Designing a minibinder against an AlpA family transcriptional regulator

The starting design is a helical minibinder of 94 residues, modelled with its second, third and fourth helices against an AlpA family transcriptional regulator from Cellvibrionales. All structures and changes in binding described here are computed, not measured in a laboratory.

Target sequence: MSKDKDPHKVSAQDRRLIRLREVQKLTGLSRSYVYELVKRRLLPQPVALVPGGTSRAWVESEILDFIDQRIAERDLEVSHVEAA

Starting binder sequence: SIPAFIATLERFAAEHGGKFDAEDVRGFRLATAELKAEAEKGEPDDAILDDKLAFIWDKLTRFTGQAEQRGLSQSILDQIARMKQTADRRLDAL

Folding the sequences together gives this model.
Amino acid sequence: MSKDKDPHKVSAQDRRLIRLREVQKLTGLSRSYVYELVKRRLLPQPVALVPGGTSRAWVESEILDFIDQRIAERDLEVSHVEAA
Amino acid sequence: SIPAFIATLERFAAEHGGKFDAEDVRGFRLATAELKAEAEKGEPDDAILDDKLAFIWDKLTRFTGQAEQRGLSQSILDQIARMKQTADRRLDAL
Repeated sequence: MSKDKDPHKVSAQDRRLIRLREVQKLTGLSRSYVYELVKRRLLPQPVALVPGGTSRAWVESEILDFIDQRIAERDLEVSHVEAA
Repeated sequence: SIPAFIATLERFAAEHGGKFDAEDVRGFRLATAELKAEAEKGEPDDAILDDKLAFIWDKLTRFTGQAEQRGLSQSILDQIARMKQTADRRLDAL
């Protein structure tokens, strides 16, 4: 019996929450820069894991989307320059 | 040490908490208590310690901004800066 196929359940990998350490590993950013970019709204906002609590996490797919956007902007610039 | 650092955080909140946004002080006090509870365990979880230290670091950054905006003393700004440096060093050690 597959518990992962229950139609009302979302796969953990579709909605994975990650902590600051993993955000840093994925992005290469220092802790200070992560929070600076959050403050400037240039990085996805973290979510509170418990209402009124102190635990913060990021949606992994949003962090990956941020990275993908950086890659796409680089790739667009490269393809534009390479006209041959 | 973690116990000495926690005592410093508690004293700061007790002495100066009324000078900052109440929501930020509430979060700061809560995270400090959670850090203390975790640090007192026989096998503290580094991921939990990291989480609470990072939250505290963020609140201290907010206090810096509020202290500057409200013209609070250089002594208060210096205390906040020292606590941020300590939190940062402990986060790096994890």

The binder's second helix lies along a target loop that includes Gly52 and Thr54. Its third helix meets the same loop at Thr54, Ser55 and Arg56, touches a target helix at Ser32 and Tyr35, and forms salt bridges with target Arg19 and Arg21. Its fourth helix offers acidic side chains to target Arg31. Each variant makes one swap in the incumbent, the best binder design so far, and is compared with it.

Is swapping Trp57 to Leu a gain or a loss for binding, in your view?

Result: Seemingly a large loss, by the prediction. Trp57, on the binder's third helix, rests against target Ser32 and Tyr35, and with leucine there the binder cannot be placed reliably. The starting design may depend on the broad surface of the indole ring, and it remains the incumbent.

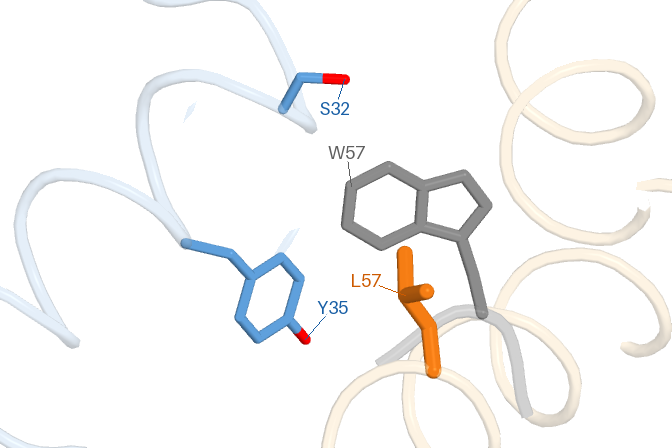
Binder Trp57 to Leu beside target Ser32 and Tyr35, with the old side chain gray, the new one orange and the target's residues blue. The close-ups each come from a single predicted structure, whose polar contacts are dashed; the text counts only contacts that most of the models share.

What is the binding outcome of Phe55 to His?

Result: A large predicted reduction. Phe55, also on the third helix, lies against Thr54 and Arg56 of the target loop. Histidine keeps a ring but is smaller and more polar, which may be why no dependable arrangement of the complex emerges. Phenylalanine stays.

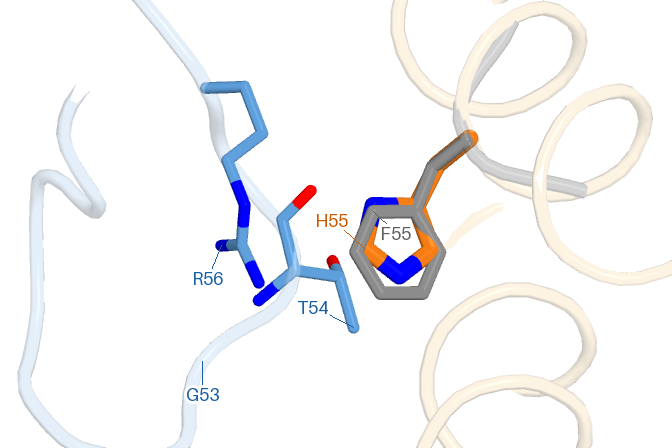
Phe55 to His, laid onto the earlier design's pose, with target Gly53, Thr54 and Arg56.

Consider Asp88 to Arg. Does it raise, lower or preserve binding to the target?

Result: It lowers predicted binding sharply. From the fourth helix, Asp88 makes a salt bridge and a backbone hydrogen bond with target Arg31. The variant has no convincing docked position, plausibly because the swap sets one positive charge against another, and it is dropped.

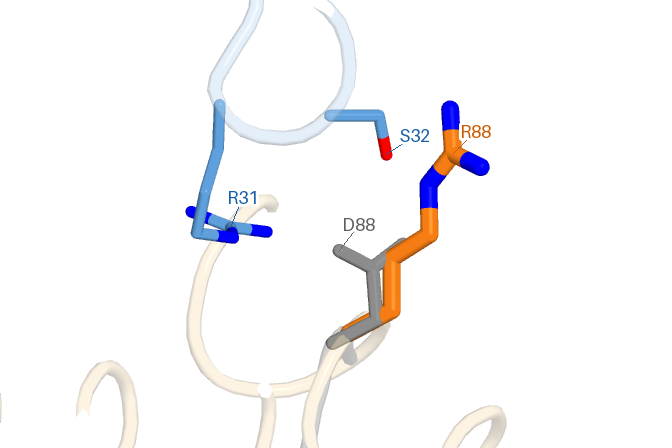
Asp88 to Arg, overlaid on the earlier pose, with target Arg31 and Ser32.

Is the effect of Asp88 to Tyr on affinity positive, negative or null?

Result: Strongly negative, as computed. Tyrosine is uncharged, yet the binder's placement again becomes uncertain. This suggests that losing the salt bridge to target Arg31 is costly even without repulsion, although the ring's bulk may contribute. Asp88 is kept.

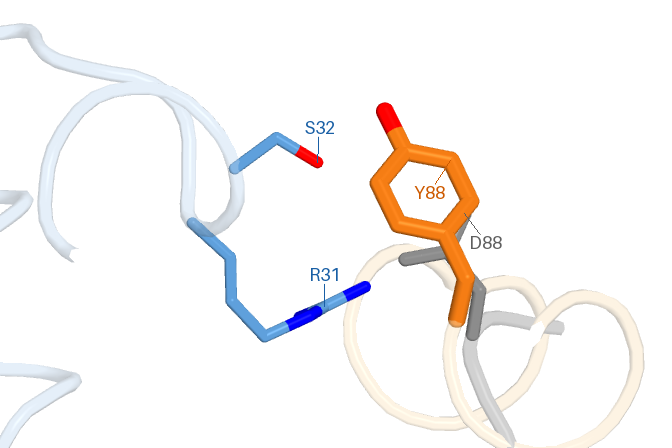
Asp88 to Tyr, superimposed on the earlier pose, with target Arg31 and Ser32.

Does Asp51 to Tyr reduce binding to the target?

Result: Yes, it greatly reduces modelled binding. Asp51, on the third helix, pairs with target Arg19 and hydrogen bonds to target Ser55, fitting closely against both. A large neutral ring probably cannot fill that role, and the variant finds no trustworthy pose. The incumbent stands.

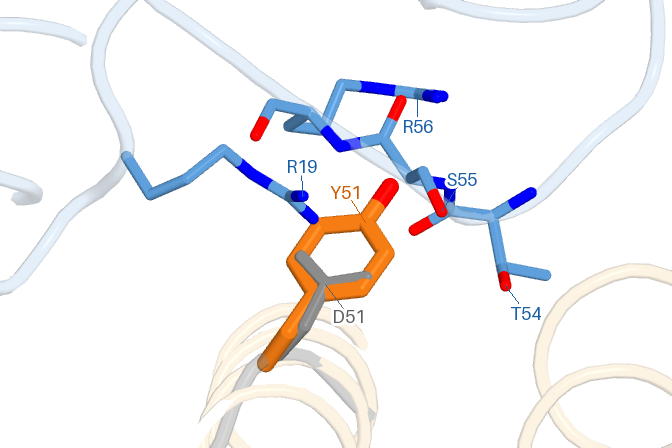
Asp51 to Tyr, laid onto the earlier pose, with target Arg19, Thr54, Ser55 and Arg56.

Estimate whether Leu91 to Gln improves, impairs or maintains binding.

Result: It is expected to impair binding. Leu91, on the fourth helix, leans on target Arg31 and shares a backbone hydrogen bond with target Arg21. With glutamine the complex is too uncertain to read contacts from, but leucine may better suit the hydrocarbon stretch of Arg31. The swap is discarded.

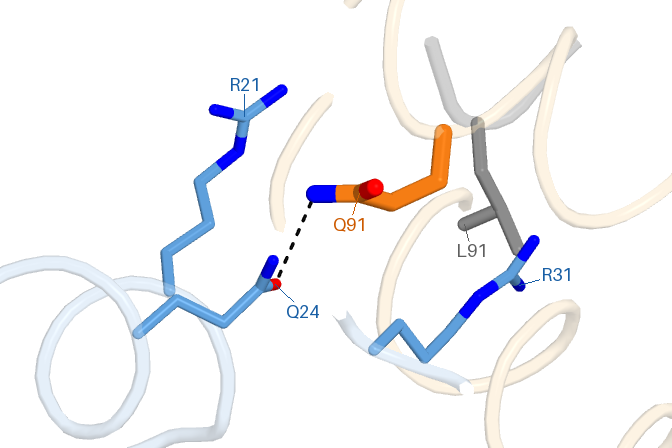
Leu91 to Gln with target Arg21, Gln24 and Arg31.

Would you call Asp58 to Met a gain or a loss for binding?

Result: A predicted gain. Both side chains reach from the third helix to target Tyr35, and nonpolar methionine is probably a better partner than a carboxylate for the aromatic ring. Elsewhere, binder Asp50 and Asp51 lose their close packing with target Arg21 and Arg19 but keep the salt bridges, and binder Lys59 comes near the similarly charged target Arg56. The Met58 variant becomes the incumbent.

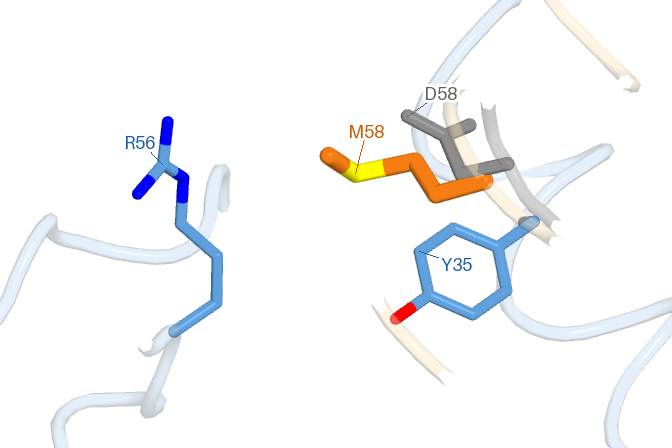
Asp58 to Met with target Tyr35 and Arg56.

What happens to binding with Leu91 to Met?

Result: A computed reduction. Methionine retains both the packing against target Arg31 and the backbone hydrogen bond with target Arg21, and binder Lys59 is no longer close to target Arg56. These contacts do not explain the decline. Leu91 stays.

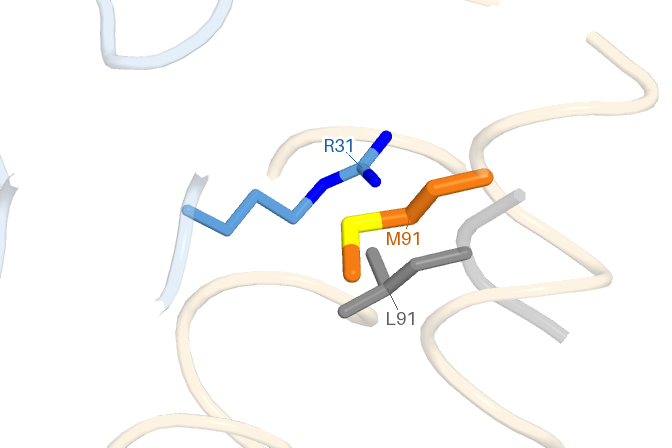
Leu91 to Met beside target Arg31.

Consider Asp88 to Arg, now with Met58 in place. Does it raise, lower or preserve binding?

Result: It lowers expected binding by a wide margin. Asp88 still forms its salt bridge with target Arg31 in the incumbent, and reversing the charge again leaves the binder without a reliable position. Met58 apparently cannot compensate, and the swap is rejected.

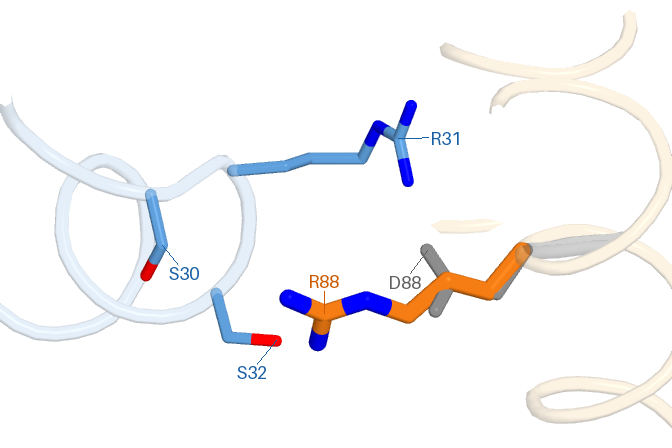
Asp88 to Arg, overlaid on the earlier pose, with target Ser30, Arg31 and Ser32.

Is the effect of Arg62 to Gln on affinity positive, negative or null?

Result: Positive, in the prediction. Neither residue at this third-helix position touches the target consistently, so direct contacts offer no explanation. One possibility is that removing a positive charge eases the approach to an arginine-rich surface. Gln62 joins Met58 in the incumbent.

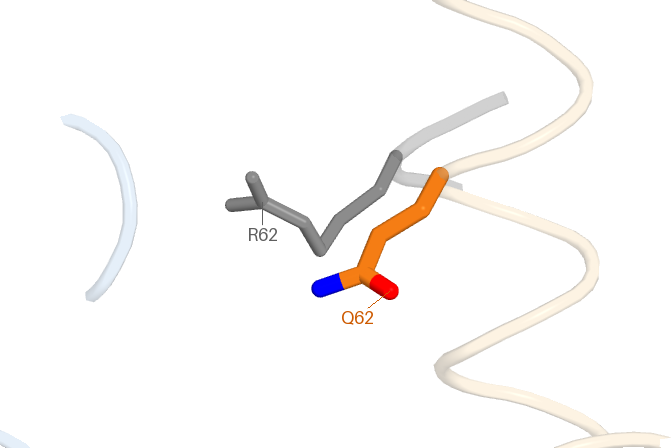
Arg62 to Gln, with no target residue close enough to be drawn.

Does Asp88 to Gln reduce binding to the target?

Result: Yes, predicted binding falls steeply. Where aspartate forms a salt bridge with target Arg31, glutamine only grazes it. Taken with the arginine and tyrosine variants, this suggests that the position needs a negative charge and that polarity alone is not enough. Asp88 remains.

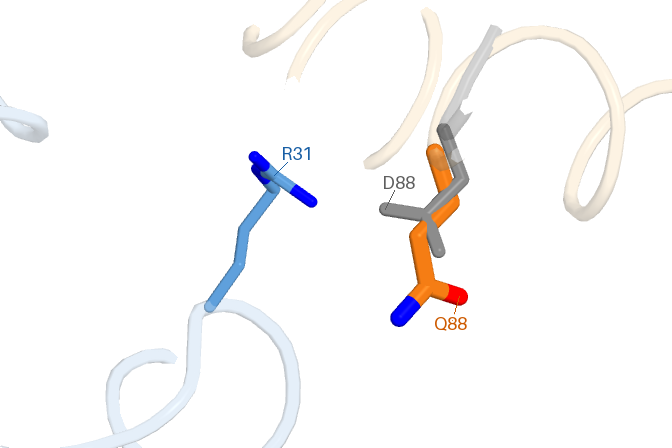
Asp88 to Gln beside target Arg31.

Estimate whether Phe55 to Met improves, impairs or maintains binding.

Result: It is predicted to impair binding severely. Methionine is hydrophobic, but without the phenyl ring against target Thr54 and Arg56, no well-defined complex appears. Since histidine also fares badly, the site seems to want a side chain that is both flat and nonpolar. Phe55 is retained.

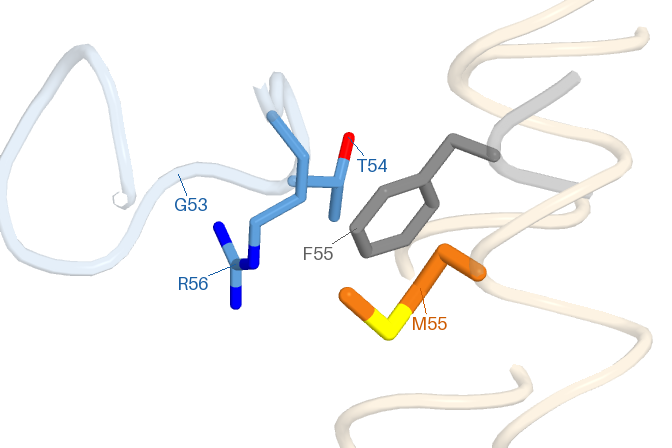
Phe55 to Met with target Gly53, Thr54 and Arg56.

In your view, is Ala31 to Tyr a gain or a loss for binding?

Result: A large loss, as modelled. The methyl group of Ala31, on the second helix, sits against target Thr54. Tyrosine probably needs more room than the loop allows, and the variant cannot be docked with any certainty. Alanine stays.

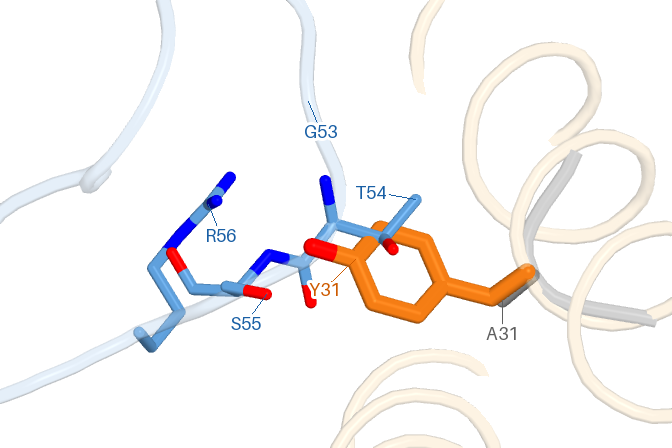
Ala31 to Tyr, laid onto the earlier pose, with target Gly53, Thr54, Ser55 and Arg56.

What is the binding outcome of Asp50 to Met?

Result: A predicted reduction. This third-helix position trades its salt bridge with target Arg21 for packing against target Leu20, Arg21 and Arg31. Binder Trp57 also loses its contact with Arg31, and binder Leu91 its backbone hydrogen bond with Arg21. The new packing seems not to repay these losses, so Asp50 is kept.

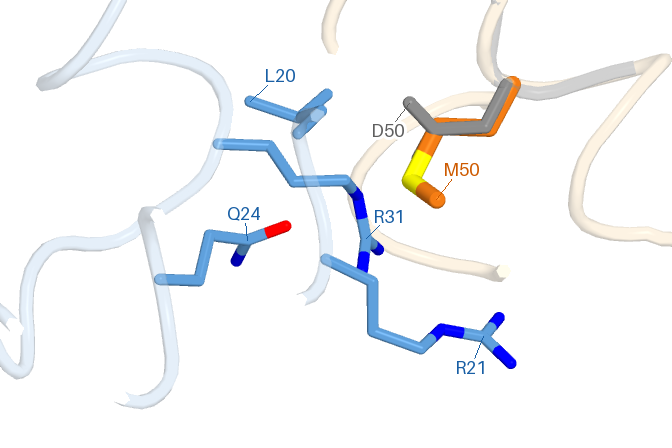
Asp50 to Met, with the old binder laid onto the new pose, near target Leu20, Arg21, Gln24 and Arg31.

Consider Leu30 to Ser. Does it raise, lower or preserve binding?

Result: It lowers computed binding. Leu30, on the second helix, presses against target Thr54, which the short, polar serine scarcely reaches. The lost nonpolar contact is the likely cost, and the incumbent is unchanged.

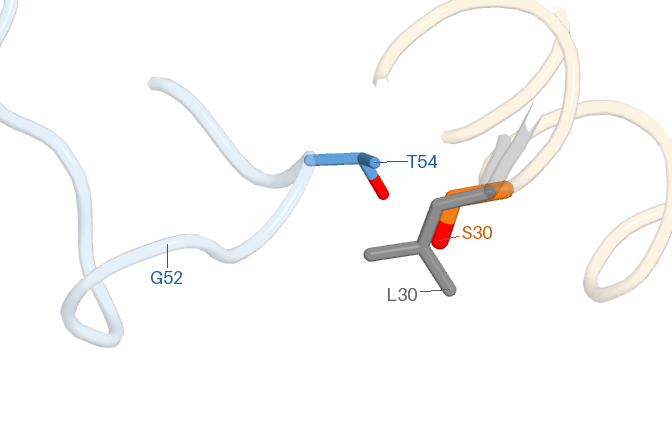
Leu30 to Ser with target Gly52 and Thr54.

With Met58 and Gln62 present, is the effect of Trp57 to Leu on affinity positive, negative or null?

Result: Strongly positive, by the prediction. Tryptophan here contacts target Arg31, Ser32 and Tyr35, and leucine gives up only Ser32. Meanwhile binder Ala54 gains a backbone hydrogen bond with Tyr35, binder Met58 reaches target Arg56, and binder Thr61 meets target Lys39. The smaller side chain may let the third helix settle more snugly. The same swap does badly in the starting design, so its benefit appears to depend on Met58, Gln62 or both. Leu57 is carried forward with them.

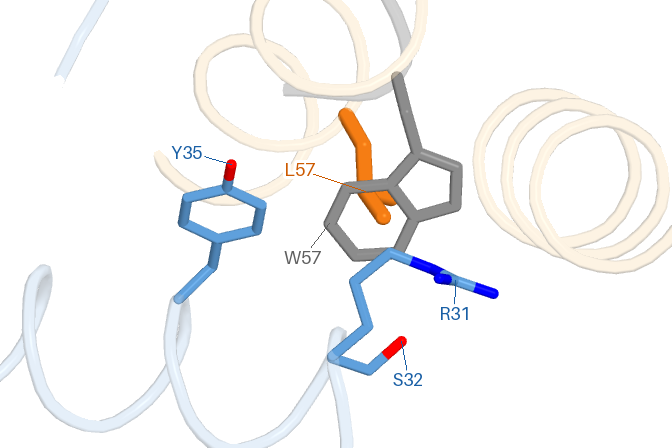
Trp57 to Leu with target Arg31, Ser32 and Tyr35.

Does Ala31 to Leu reduce binding to the target?

Result: Yes, it is expected to reduce binding greatly. Alanine's close fit against target Thr54 gives way to an uncertain placement of the whole binder. Leucine and tyrosine differ in chemistry but are both much larger than alanine, which points to crowding. Ala31 stays.

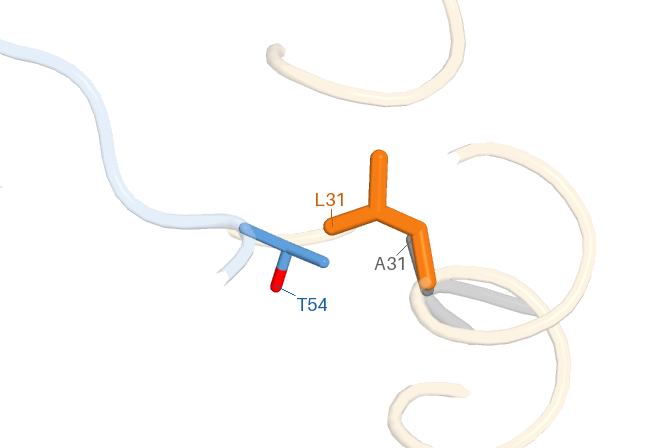
Ala31 to Leu, superimposed on the earlier pose, beside target Thr54.

Estimate whether Lys59 to Ile improves, impairs or maintains binding.

Result: It is predicted to improve binding. Lys59, on the third helix, holds a positive charge near target Arg56. Isoleucine makes no lasting contact with the target, so the benefit plausibly comes from relieving that repulsion, perhaps helped by a new contact between binder Gln62 and target Lys39. This variant becomes the incumbent.

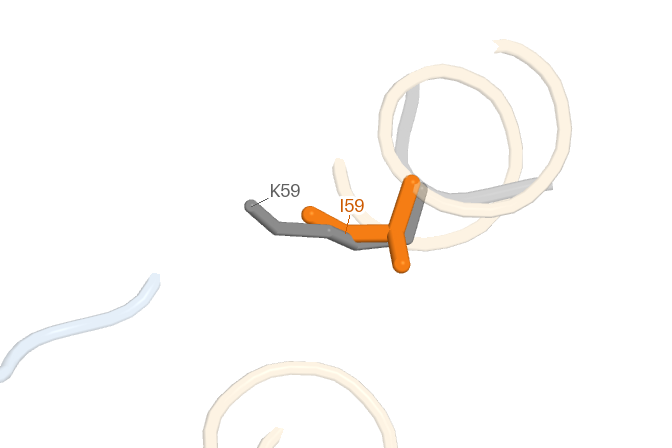
Lys59 to Ile, with no target residue near enough to be drawn.

The best design overall carries Trp57 to Leu, Asp58 to Met, Lys59 to Ile and Arg62 to Gln, all on the third helix. Its predicted binding is far better than that of the starting design, and its interface is modelled with confidence.

Final binder sequence: SIPAFIATLERFAAEHGGKFDAEDVRGFRLATAELKAEAEKGEPDDAILDDKLAFILMILTQFTGQAEQRGLSQSILDQIARMKQTADRRLDAL

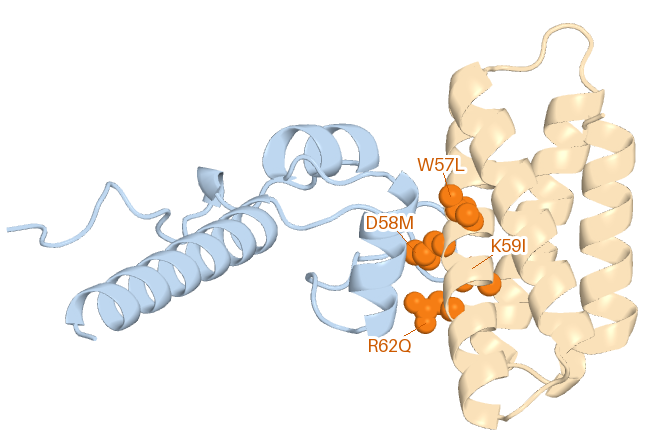
The whole final complex, with the target pale blue, the binder pale orange and the side chains that differ from the start as orange spheres.

Against this target, the predictions favor acidic binder residues paired with the target's arginines: Asp51 with Arg19, Asp50 with Arg21, and Asp88 with Arg31. Binder Asp92 also pairs with Arg31, though no variant tests it. Around target Thr54, they favor a closely fitted nonpolar surface on the binder, with leucine at 30, a small alanine at 31 and a phenyl ring at 55. At binder position 91, leucine is preferred to glutamine or methionine.

Near target Tyr35, the predictions favor medium-sized nonpolar side chains, Met58 and Leu57, although the leucine helps only in the design that already has Met58 and Gln62. They also favor neutral residues over positive ones at binder positions 59 and 62. The things to avoid are placing positive charge near the target's arginines, trading a salt bridge for extra packing, adding bulk at position 31 and giving up the phenyl ring at position 55.